Edits to a minibinder against a HEPN domain-containing protein

The target is a HEPN domain-containing protein from the Bacteroidota/Chlorobiota group, and the sequence used may be one domain of it.

Target sequence: MAERTPPLFLVCPKRPQARHRPVSQTNDSAPQLIELSRESIEAARDNVNLEHWRAAYNRLYYACFYAAKALLEAHGYTAETHSGVKTLLSKHFIRSGTHFIRSGTIDPELGAFYTDVMEARLESDCDASFDPDPAQLRAWVPKAEAFIDRIVDLLDNPSS

Starting minibinder, 66 residues: RRRRRFRPGFLNVLGRSFEAVIYENSRGEWVLVARPDDDSDAPVTAEQQRELYLRMRARFLAWRAQ

Structure prediction before any mutation:
Amino acid sequence: MAERTPPLFLVCPKRPQARHRPVSQTNDSAPQLIELSRESIEAARDNVNLEHWRAAYNRLYYACFYAAKALLEAHGYTAETHSGVKTLLSKHFIRSGTHFIRSGTIDPELGAFYTDVMEARLESDCDASFDPDPAQLRAWVPKAEAFIDRIVDLLDNPSS
Amino acid sequence: RRRRRFRPGFLNVLGRSFEAVIYENSRGEWVLVARPDDDSDAPVTAEQQRELYLRMRARFLAWRAQ
């Protein structure tokens, strides 16, 4: 009887590094989180241009994550985990097919994009054999910009 | 070429949340990847790793049996 190759198992701890990035976790207001988001998208673009693919995946995700967290913070939601941010974003701000009028929401395409970039960050950070896709990264920069811009628009123009 | 994926979602193991993805790499091997869902510096314990593996493998095998 032929044996299937068992799956590879990778557990990727967050690097047990010094707390040299606690600033992103402390005193973060919605405006500060948007600033971090803008810095992250600029870094993502630079990493794509330098062909630093894994860093680009990482920065793309955090650009979207900080923007999503800013939106949540501005509406009184608190999330301390990556899954918490995604869950609250999806629950409260991603347009569902059940609403007749869609004011103050984000298109489901951008929600699906957030999930895709979240998973790609996990793969690129944790799997040394991960194969970057430069064409995907080039397409994802403007999509991340669109995601961030939609959130900034929501923050600047709160729904009535 | 699109890589195939199975998404087990988020996993709570021994009081800690983990992100997870299961995908087929370019060599046709399935990879189970998990990572703490928080930004804590706390290391992943051996018990957490064991339970993560068992749950992810079980969900993956059940999915493939469909």

The structures and binding effects described here are all model predictions, not measurements, and experiments could turn out differently.

Trial 1. Two edits were made to the starting design: F to H at position 6 and Q to K at position 49. The binder's F6, in its first strand, had no lasting contact with the target. Q49, in the binder's helix, rested against the target's V11. Together the edits were predicted to leave binding essentially unchanged, and the starting design stayed the working design. H6 still met nothing on the target, and K49 still rested on V11. Probably the carbon chain of lysine covers this valine about as well as glutamine does, while its charge finds no partner there.

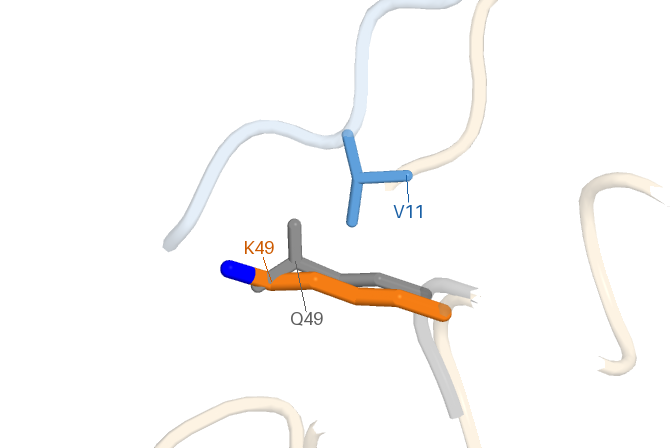
Q to K at position 49 of the binder, with the old side chain in gray, the new one in orange and the target's V11 in blue. Throughout, dashed lines are the polar contacts of just the one model drawn; the text follows the consensus of the predictions, so the two can differ.

Trial 2. The edit was D to W at position 41, in a binder loop where D41 came only loosely near the target's R19. Predicted affinity was about level with that of the working design, which was kept. W41 lay lightly against the target's P16, A18 and H20. Nearby, the binder's D39 gained a salt bridge with the target's R121, a hydrogen bond to Y62 and packing on H82, while the binder's R35 lost its packing on D125. Why these gains brought no predicted benefit is not clear from the contacts.

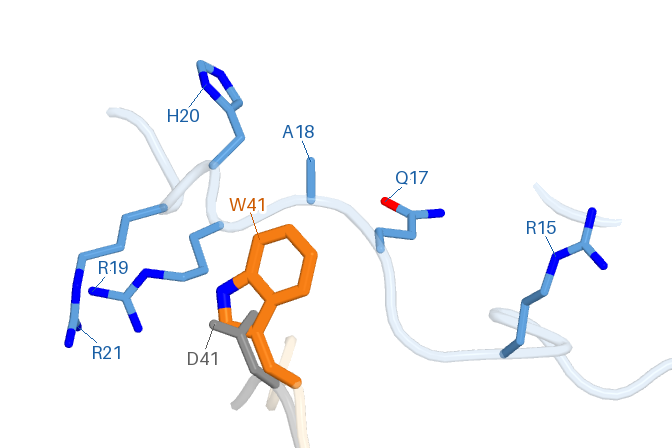
D to W at position 41 of the binder, with the target's R15, Q17, A18, R19, H20 and R21 drawn.

Trial 3. This trial paired L to W at position 32 with F to Y at position 60. The binder's L32, in its fourth strand, packed on the target's P7 and F9, and its backbone hydrogen-bonded with L8 and L10. F60, in the helix, packed on P7. The pair was expected neither to help nor to hurt, so the working design was again unchanged. W32 kept every contact L32 had made, but Y60 lost its hold on P7. A larger aromatic ring at position 32 seems to have been tolerated without reaching anything new.

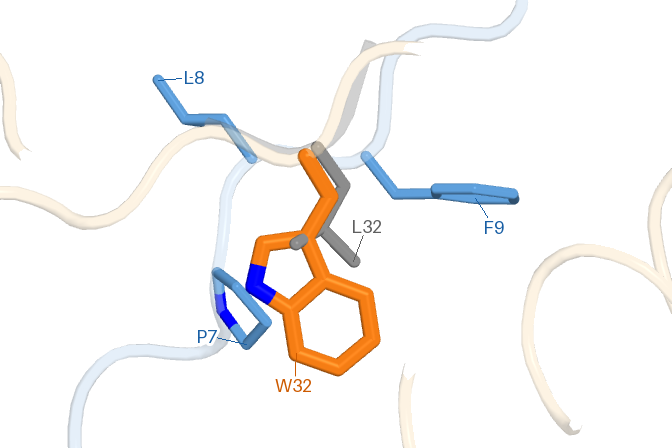
L to W at position 32 of the binder, beside the target's P7, L8 and F9.

Trial 4. Here R became A at position 5 and F became V at position 10. The binder's R5, in the first strand, formed salt bridges with the target's E119 and E123, and F10, in the second strand, packed on S83. The two edits together were predicted to improve binding, and this version became the working design. A5 made no lasting contact, V10 only grazed S83, and the binder's D37 gained a hydrogen bond to T81 while losing its packing on H82. Losing two salt bridges would not suggest a gain. One possible reason is that the start of the binder is crowded with arginines, and removing one eases their mutual repulsion. The trial cannot say which edit mattered.

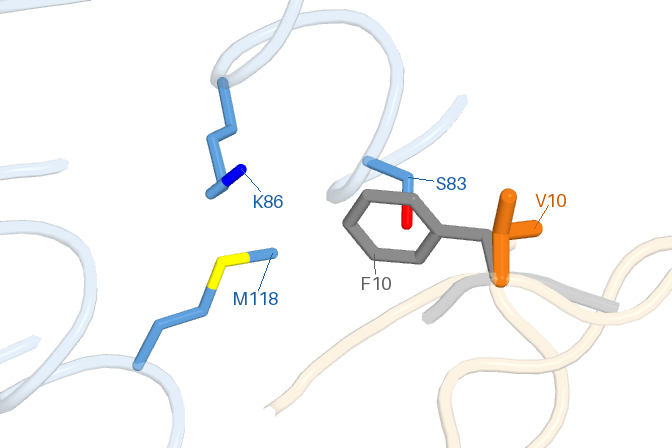
F to V at position 10 of the binder, with the target's S83, K86 and M118 drawn.

Trial 5. A to R at position 34 was combined with R to Y at position 64. The binder's A34, in the fourth strand, hydrogen-bonded through its backbone with the target's L10 and C12. R64, near the end of the helix, came close to the target's R4 without a firm contact. The pair was predicted to weaken binding greatly, and the working design from trial 4 was retained. The binder shifted on the target: R34 lost the backbone bonds, and the binder's W30 lost its own with L8. Y64 now packed on P6. A long, charged side chain may fit poorly beside the greasy L10 and L122, but either edit could have caused the shift.

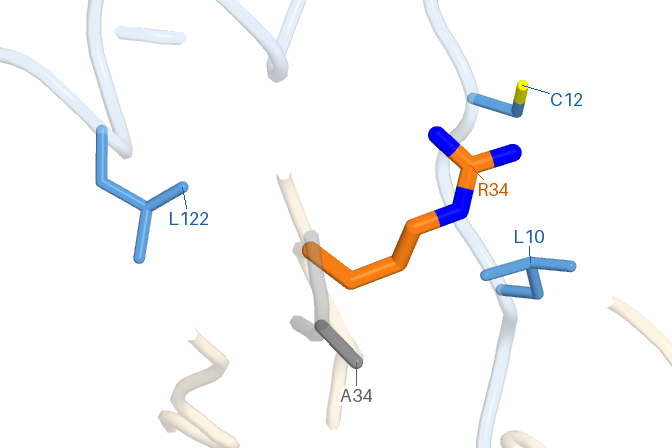
A to R at position 34 of the binder, near the target's L10, C12 and L122.

Trial 6. The edits were R to W at position 27 and V to L at position 44, both in binder loops. R27 passed near the target's S129, and V44 packed on V11. Predicted affinity was lower, so neither edit was carried forward. W27 had no lasting contact, whereas L44 still packed on V11. The contacts do little to explain the drop, although a large, greasy tryptophan with no partner on the target is an unpromising exchange for arginine.

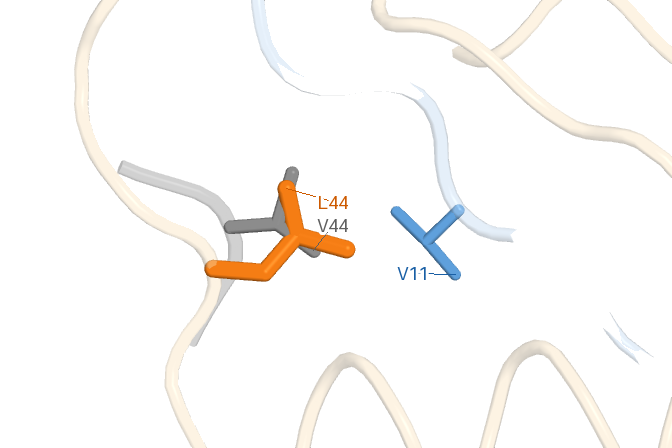
V to L at position 44 of the binder, against the target's V11.

Trial 7. A single edit, R to L at position 64, was tried on the design from trial 4. The binder's R64 again had only a loose approach to the target's R4. The change was expected to hurt, and the working design stayed in place. L64 packed on P6 as the binder shifted, in much the same way as in trial 5. The binder's W30 lost its backbone bonds with L8, and V31 lost its packing on L8 and L10. The small greasy contact with P6 probably did not repay those losses.

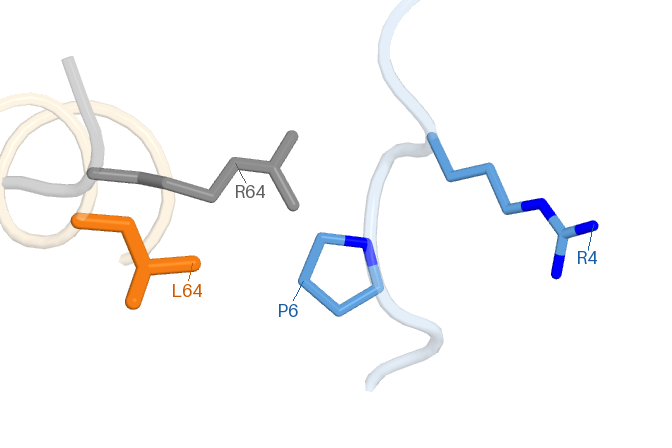
R to L at position 64 of the binder, with the target's R4 and P6 drawn.

Trial 8. E to D at position 19 came together with P to F at position 36. The binder's E19, in the third strand, held a salt bridge with the target's R121, while P36, at the end of the fourth strand, sat lightly near C12, P13 and K14. Binding was predicted to be impaired, and the trial 4 design remained the one to beat. D19 no longer bridged to R121, F36 had no lasting contact, and the binder's position shifted. Aspartate is shorter than glutamate, which may be why the bridge was lost, but the share owed to each edit is unknown.

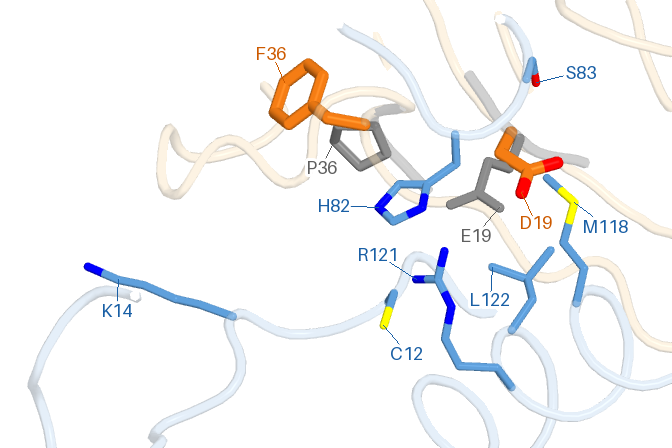
E to D at position 19 and P to F at position 36 of the binder, with the target's C12, K14, H82, S83, M118, R121 and L122 drawn.

Trial 9. N became R at position 12 and Q became R at position 49. The binder's N12, in the second strand, did not touch the target, and Q49 rested on the target's V11. No real change in binding was predicted, and the working design was left as it was. R12 also touched nothing, and R49 kept the contact with V11. As with lysine in trial 1, the carbon part of the long side chain can probably cover the valine, while the charge adds little.

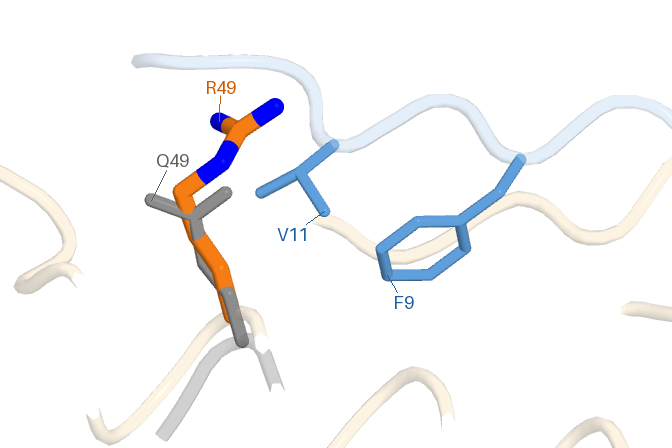
Q to R at position 49 of the binder, beside the target's F9 and V11.

Trial 10. The edit was V to S at position 21, in the binder's third strand, where V21 packed on the target's E119 and L122. This change alone was predicted to strengthen binding, and it joined the working design. S21 lay more lightly near E119, L122 and E123, and the binder's D37 lost a hydrogen bond to the backbone of H82. The gain therefore did not come with more contacts. A small polar side chain may simply be more at ease than valine between two acidic residues.

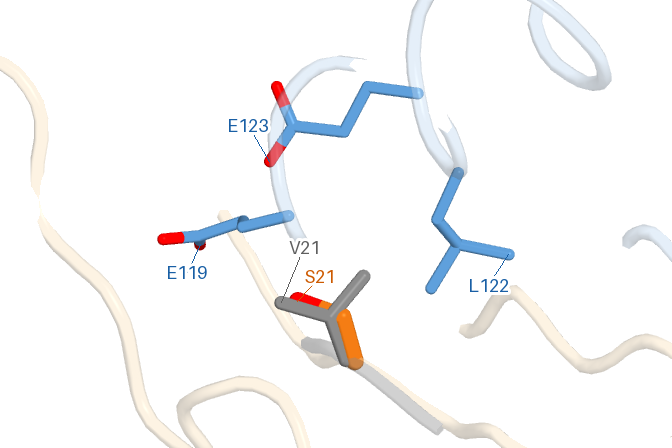
V to S at position 21 of the binder, with the target's E119, L122 and E123 drawn.

Trial 11. Two neighboring loop residues were changed, S to E at position 26 and R to Y at position 27. The binder's S26 hydrogen-bonded to the target's D131, and R27 passed near S129. The pair was expected to hurt binding badly, and the trial 10 design was kept. The model no longer placed the binder reliably on the target, so no new contacts can be described. Putting a negative glutamate where serine had met the negative D131 would be expected to cause repulsion, though the loss of R27's positive charge may also have counted.

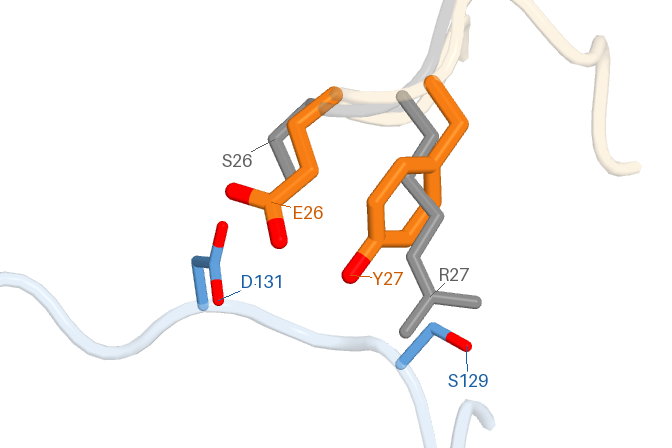
S to E at position 26 and R to Y at position 27, with the variant laid onto the earlier design's pose and the target's S129 and D131 drawn.

Trial 12. A to I at position 5 was combined with R to L at position 64. The binder's A5 had no lasting contact with the target, and R64 sat close to the target's R4, positive beside positive. Predicted affinity was higher, and both edits entered the working design. I5 packed on E119, and L64 stayed loosely near the target's R4. The binder's R3 took over the salt bridge with E123 that the binder's own R4 had held. Easing the clash of charges at position 64 may have helped, but the same edit alone was unfavorable in trial 7, on a design with A5 and V21. Its effect evidently depends on its surroundings.

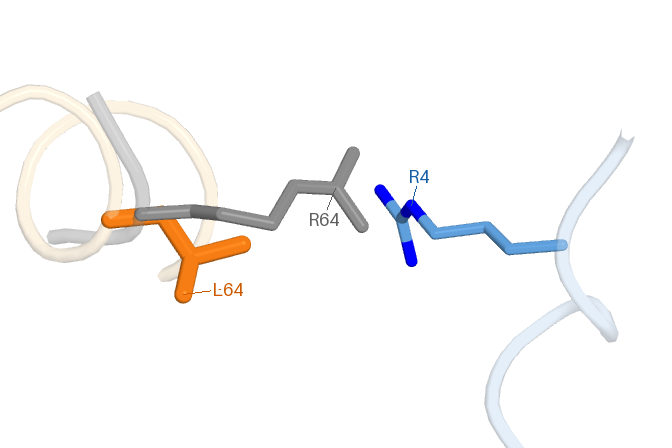
R to L at position 64 of the binder, close to the target's R4.

Trial 13. I went to R at position 5, restoring the starting residue within the newer design. The binder's I5 packed on the target's E119. This one edit was predicted to weaken binding severely, and I5 was retained. R5 packed on E119 and formed salt bridges with both E119 and E123, so the contact list alone would have suggested the opposite. Repulsion from the binder's neighboring arginines is a possible cause, in keeping with trial 4.

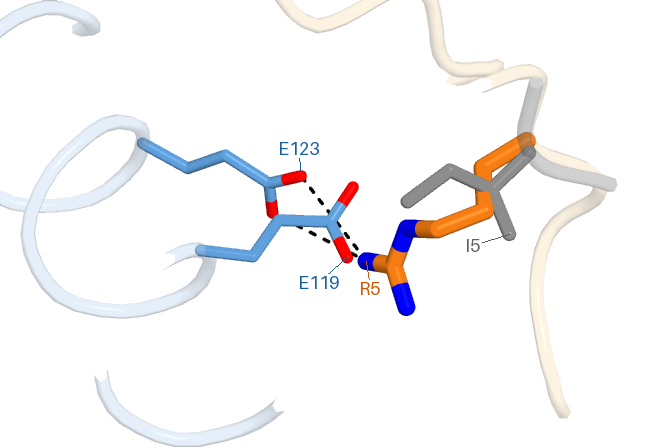
I to R at position 5 of the binder, facing the target's E119 and E123.

Trial 14. The edit was E to W at position 19. In the working design the binder's E19 formed a salt bridge with the target's R121 and packed on L122. The swap was predicted to impair binding, and E19 stayed. W19 turned to pack on S83, K86 and M118, and the binder's D39 lost its contacts with V23. Tryptophan covers more surface but carries no negative charge to pair with R121, which probably accounts for at least part of the loss.

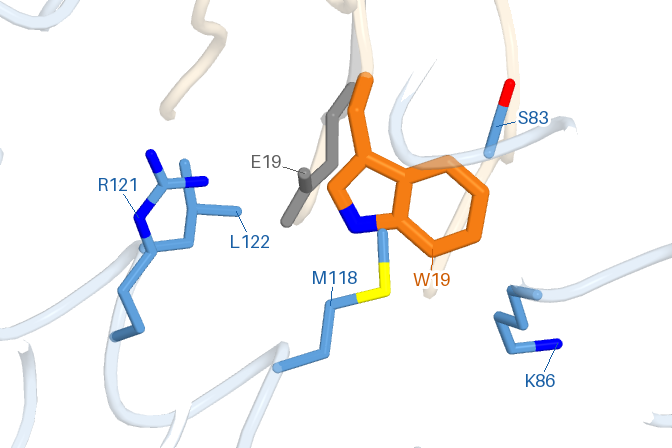
E to W at position 19 of the binder, with the target's S83, K86, M118, R121 and L122 drawn.

Trial 15. Two adjacent residues of the fourth strand both became isoleucine: A to I at position 34 and R to I at position 35. The binder's A34 paired through its backbone with the target's L10 and C12. R35 packed on C12, L122 and C126 and formed a salt bridge with D125. A large loss of binding was predicted, and the working design did not change. The binder shifted, I34's backbone now bonded with V11 instead, and W30 lost its backbone bonds with L8. I35 kept some greasy packing but, being uncharged, could not bridge to D125. That loss and the bulkier residue at 34 are both plausible causes.

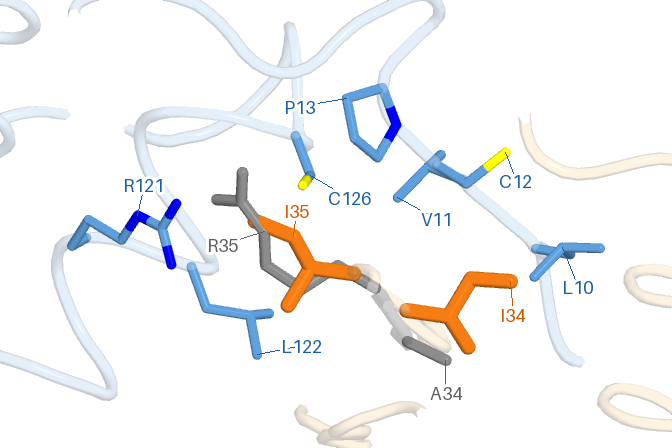
A to I at position 34 and R to I at position 35 of the binder, with the target's L10, V11, C12, P13, R121, L122 and C126 drawn.

Trial 16. Y to F at position 23 was tried with D to I at position 41. The binder's Y23, in the third strand, packed on the target's E123 and hydrogen-bonded to D127. D41 had no lasting contact. The pair was predicted to be far weaker than the working design, which was kept. F23 still packed on E123 but lost the bond to D127, I41 only brushed P16, and the binder's D39 lost its contacts with P22 and V23. Phenylalanine lacks tyrosine's hydroxyl, so the missing hydrogen bond is a likely contributor.

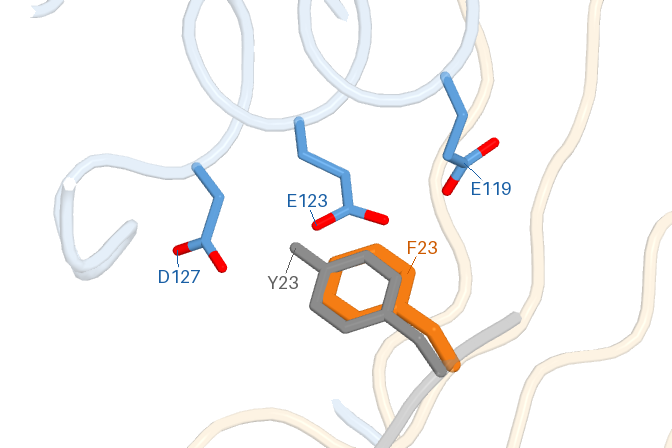
Y to F at position 23 of the binder, with the target's E119, E123 and D127 drawn.

Trial 17. Position 23 was changed again, this time Y to M, along with F to H at position 60. The binder's Y23 had the same two partners, the target's E123 and D127, and F60 had no lasting contact in the working design. Binding was again expected to suffer heavily, and neither edit was adopted. M23 packed on E119 and E123 but had no hydrogen bond to D127, and H60 came only near P7. Methionine, like phenylalanine, has no hydroxyl to offer D127, which fits the result of trial 16.

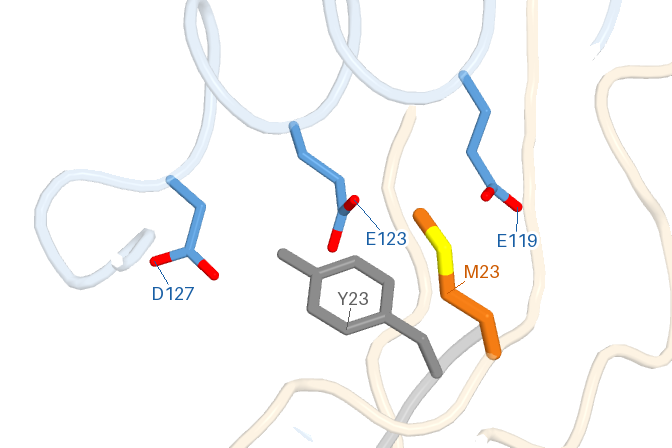
Y to M at position 23 of the binder, with the target's E119, E123 and D127 drawn.

Trial 18. The edits were R to A at position 3 and A to N at position 34. The binder's R3, in the loop at its start, formed a salt bridge with the target's E123, and A34 made its backbone bonds with L10 and C12. Predicted affinity was much lower, and the working design stood. The binder's R2 took over the bridge to E123, but the binder shifted, and both N34 and W30 lost their backbone bonds to the target. Since the charge pairing was replaced, the disturbed strand is the likelier cause, perhaps because N34 is larger and more polar than alanine.

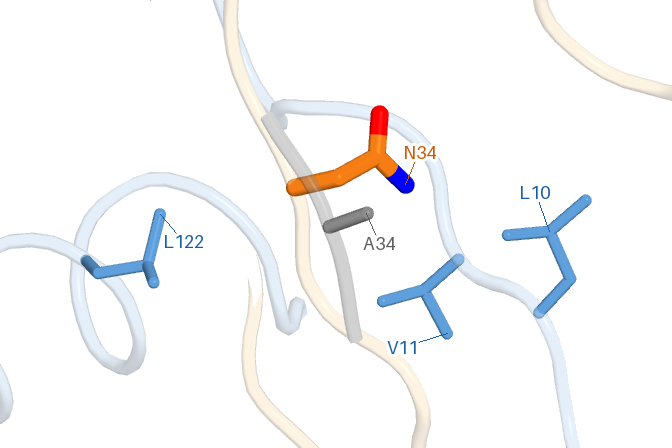
A to N at position 34 of the binder, near the target's L10, V11 and L122.

The best design overall is the one from trial 12. It differs from the start by R to I at position 5, F to V at position 10, V to S at position 21 and R to L at position 64, and its predicted affinity is far higher than that of the starting design.

Final design: RRRRIFRPGVLNVLGRSFEASIYENSRGEWVLVARPDDDSDAPVTAEQQRELYLRMRARFLAWLAQ

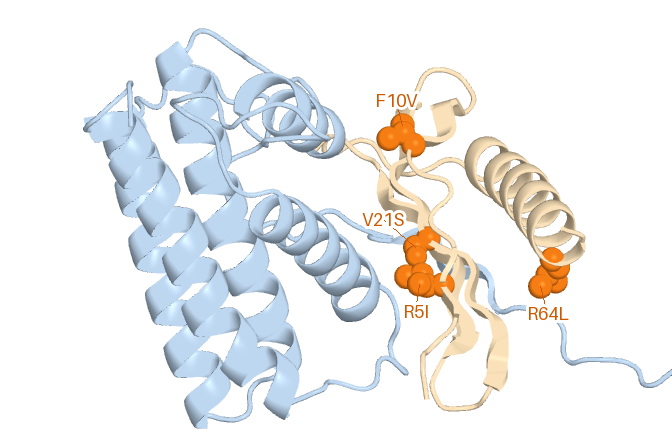
The whole final complex, with the target in pale blue, the binder in pale orange and the side chains that differ from the start as orange spheres.

What this target wants from a binder, as far as the predictions go, is first a strand that pairs cleanly with its own strand from L8 to C12. Binder positions 30 to 35 do this work, with V31 and V33 packing on greasy target residues. The predictions favor a small alanine at position 34: R, I and N there all came with a shifted binder and a large predicted loss, though never as lone edits. R35 appears worth keeping for its salt bridge with D125, though it was tested only alongside a change at 34.

The second need is a match to the target's charged helix. Position 19 favors glutamate, facing R121; tryptophan was worse alone, and aspartate was worse alongside another edit. Position 23 favors tyrosine, which can both pack on E123 and hydrogen-bond to D127; F and M lost that bond, each with a second edit present. Position 21 favors a small polar serine over valine. Position 5 favors isoleucine over arginine, a warning that extra salt bridges to E119 and E123 do not guarantee better predicted binding.

Some advice is less certain. V10 and L64 belong to the best design, but neither has been shown to help by itself, and L64 was unfavorable in an earlier setting. Position 49 accepts Q, K or R against V11 with little predicted effect. Near D131, a negative side chain at position 26 looks risky. Above all, the predictions favor checking that an edit leaves the strand pairing intact before counting the new contacts it brings.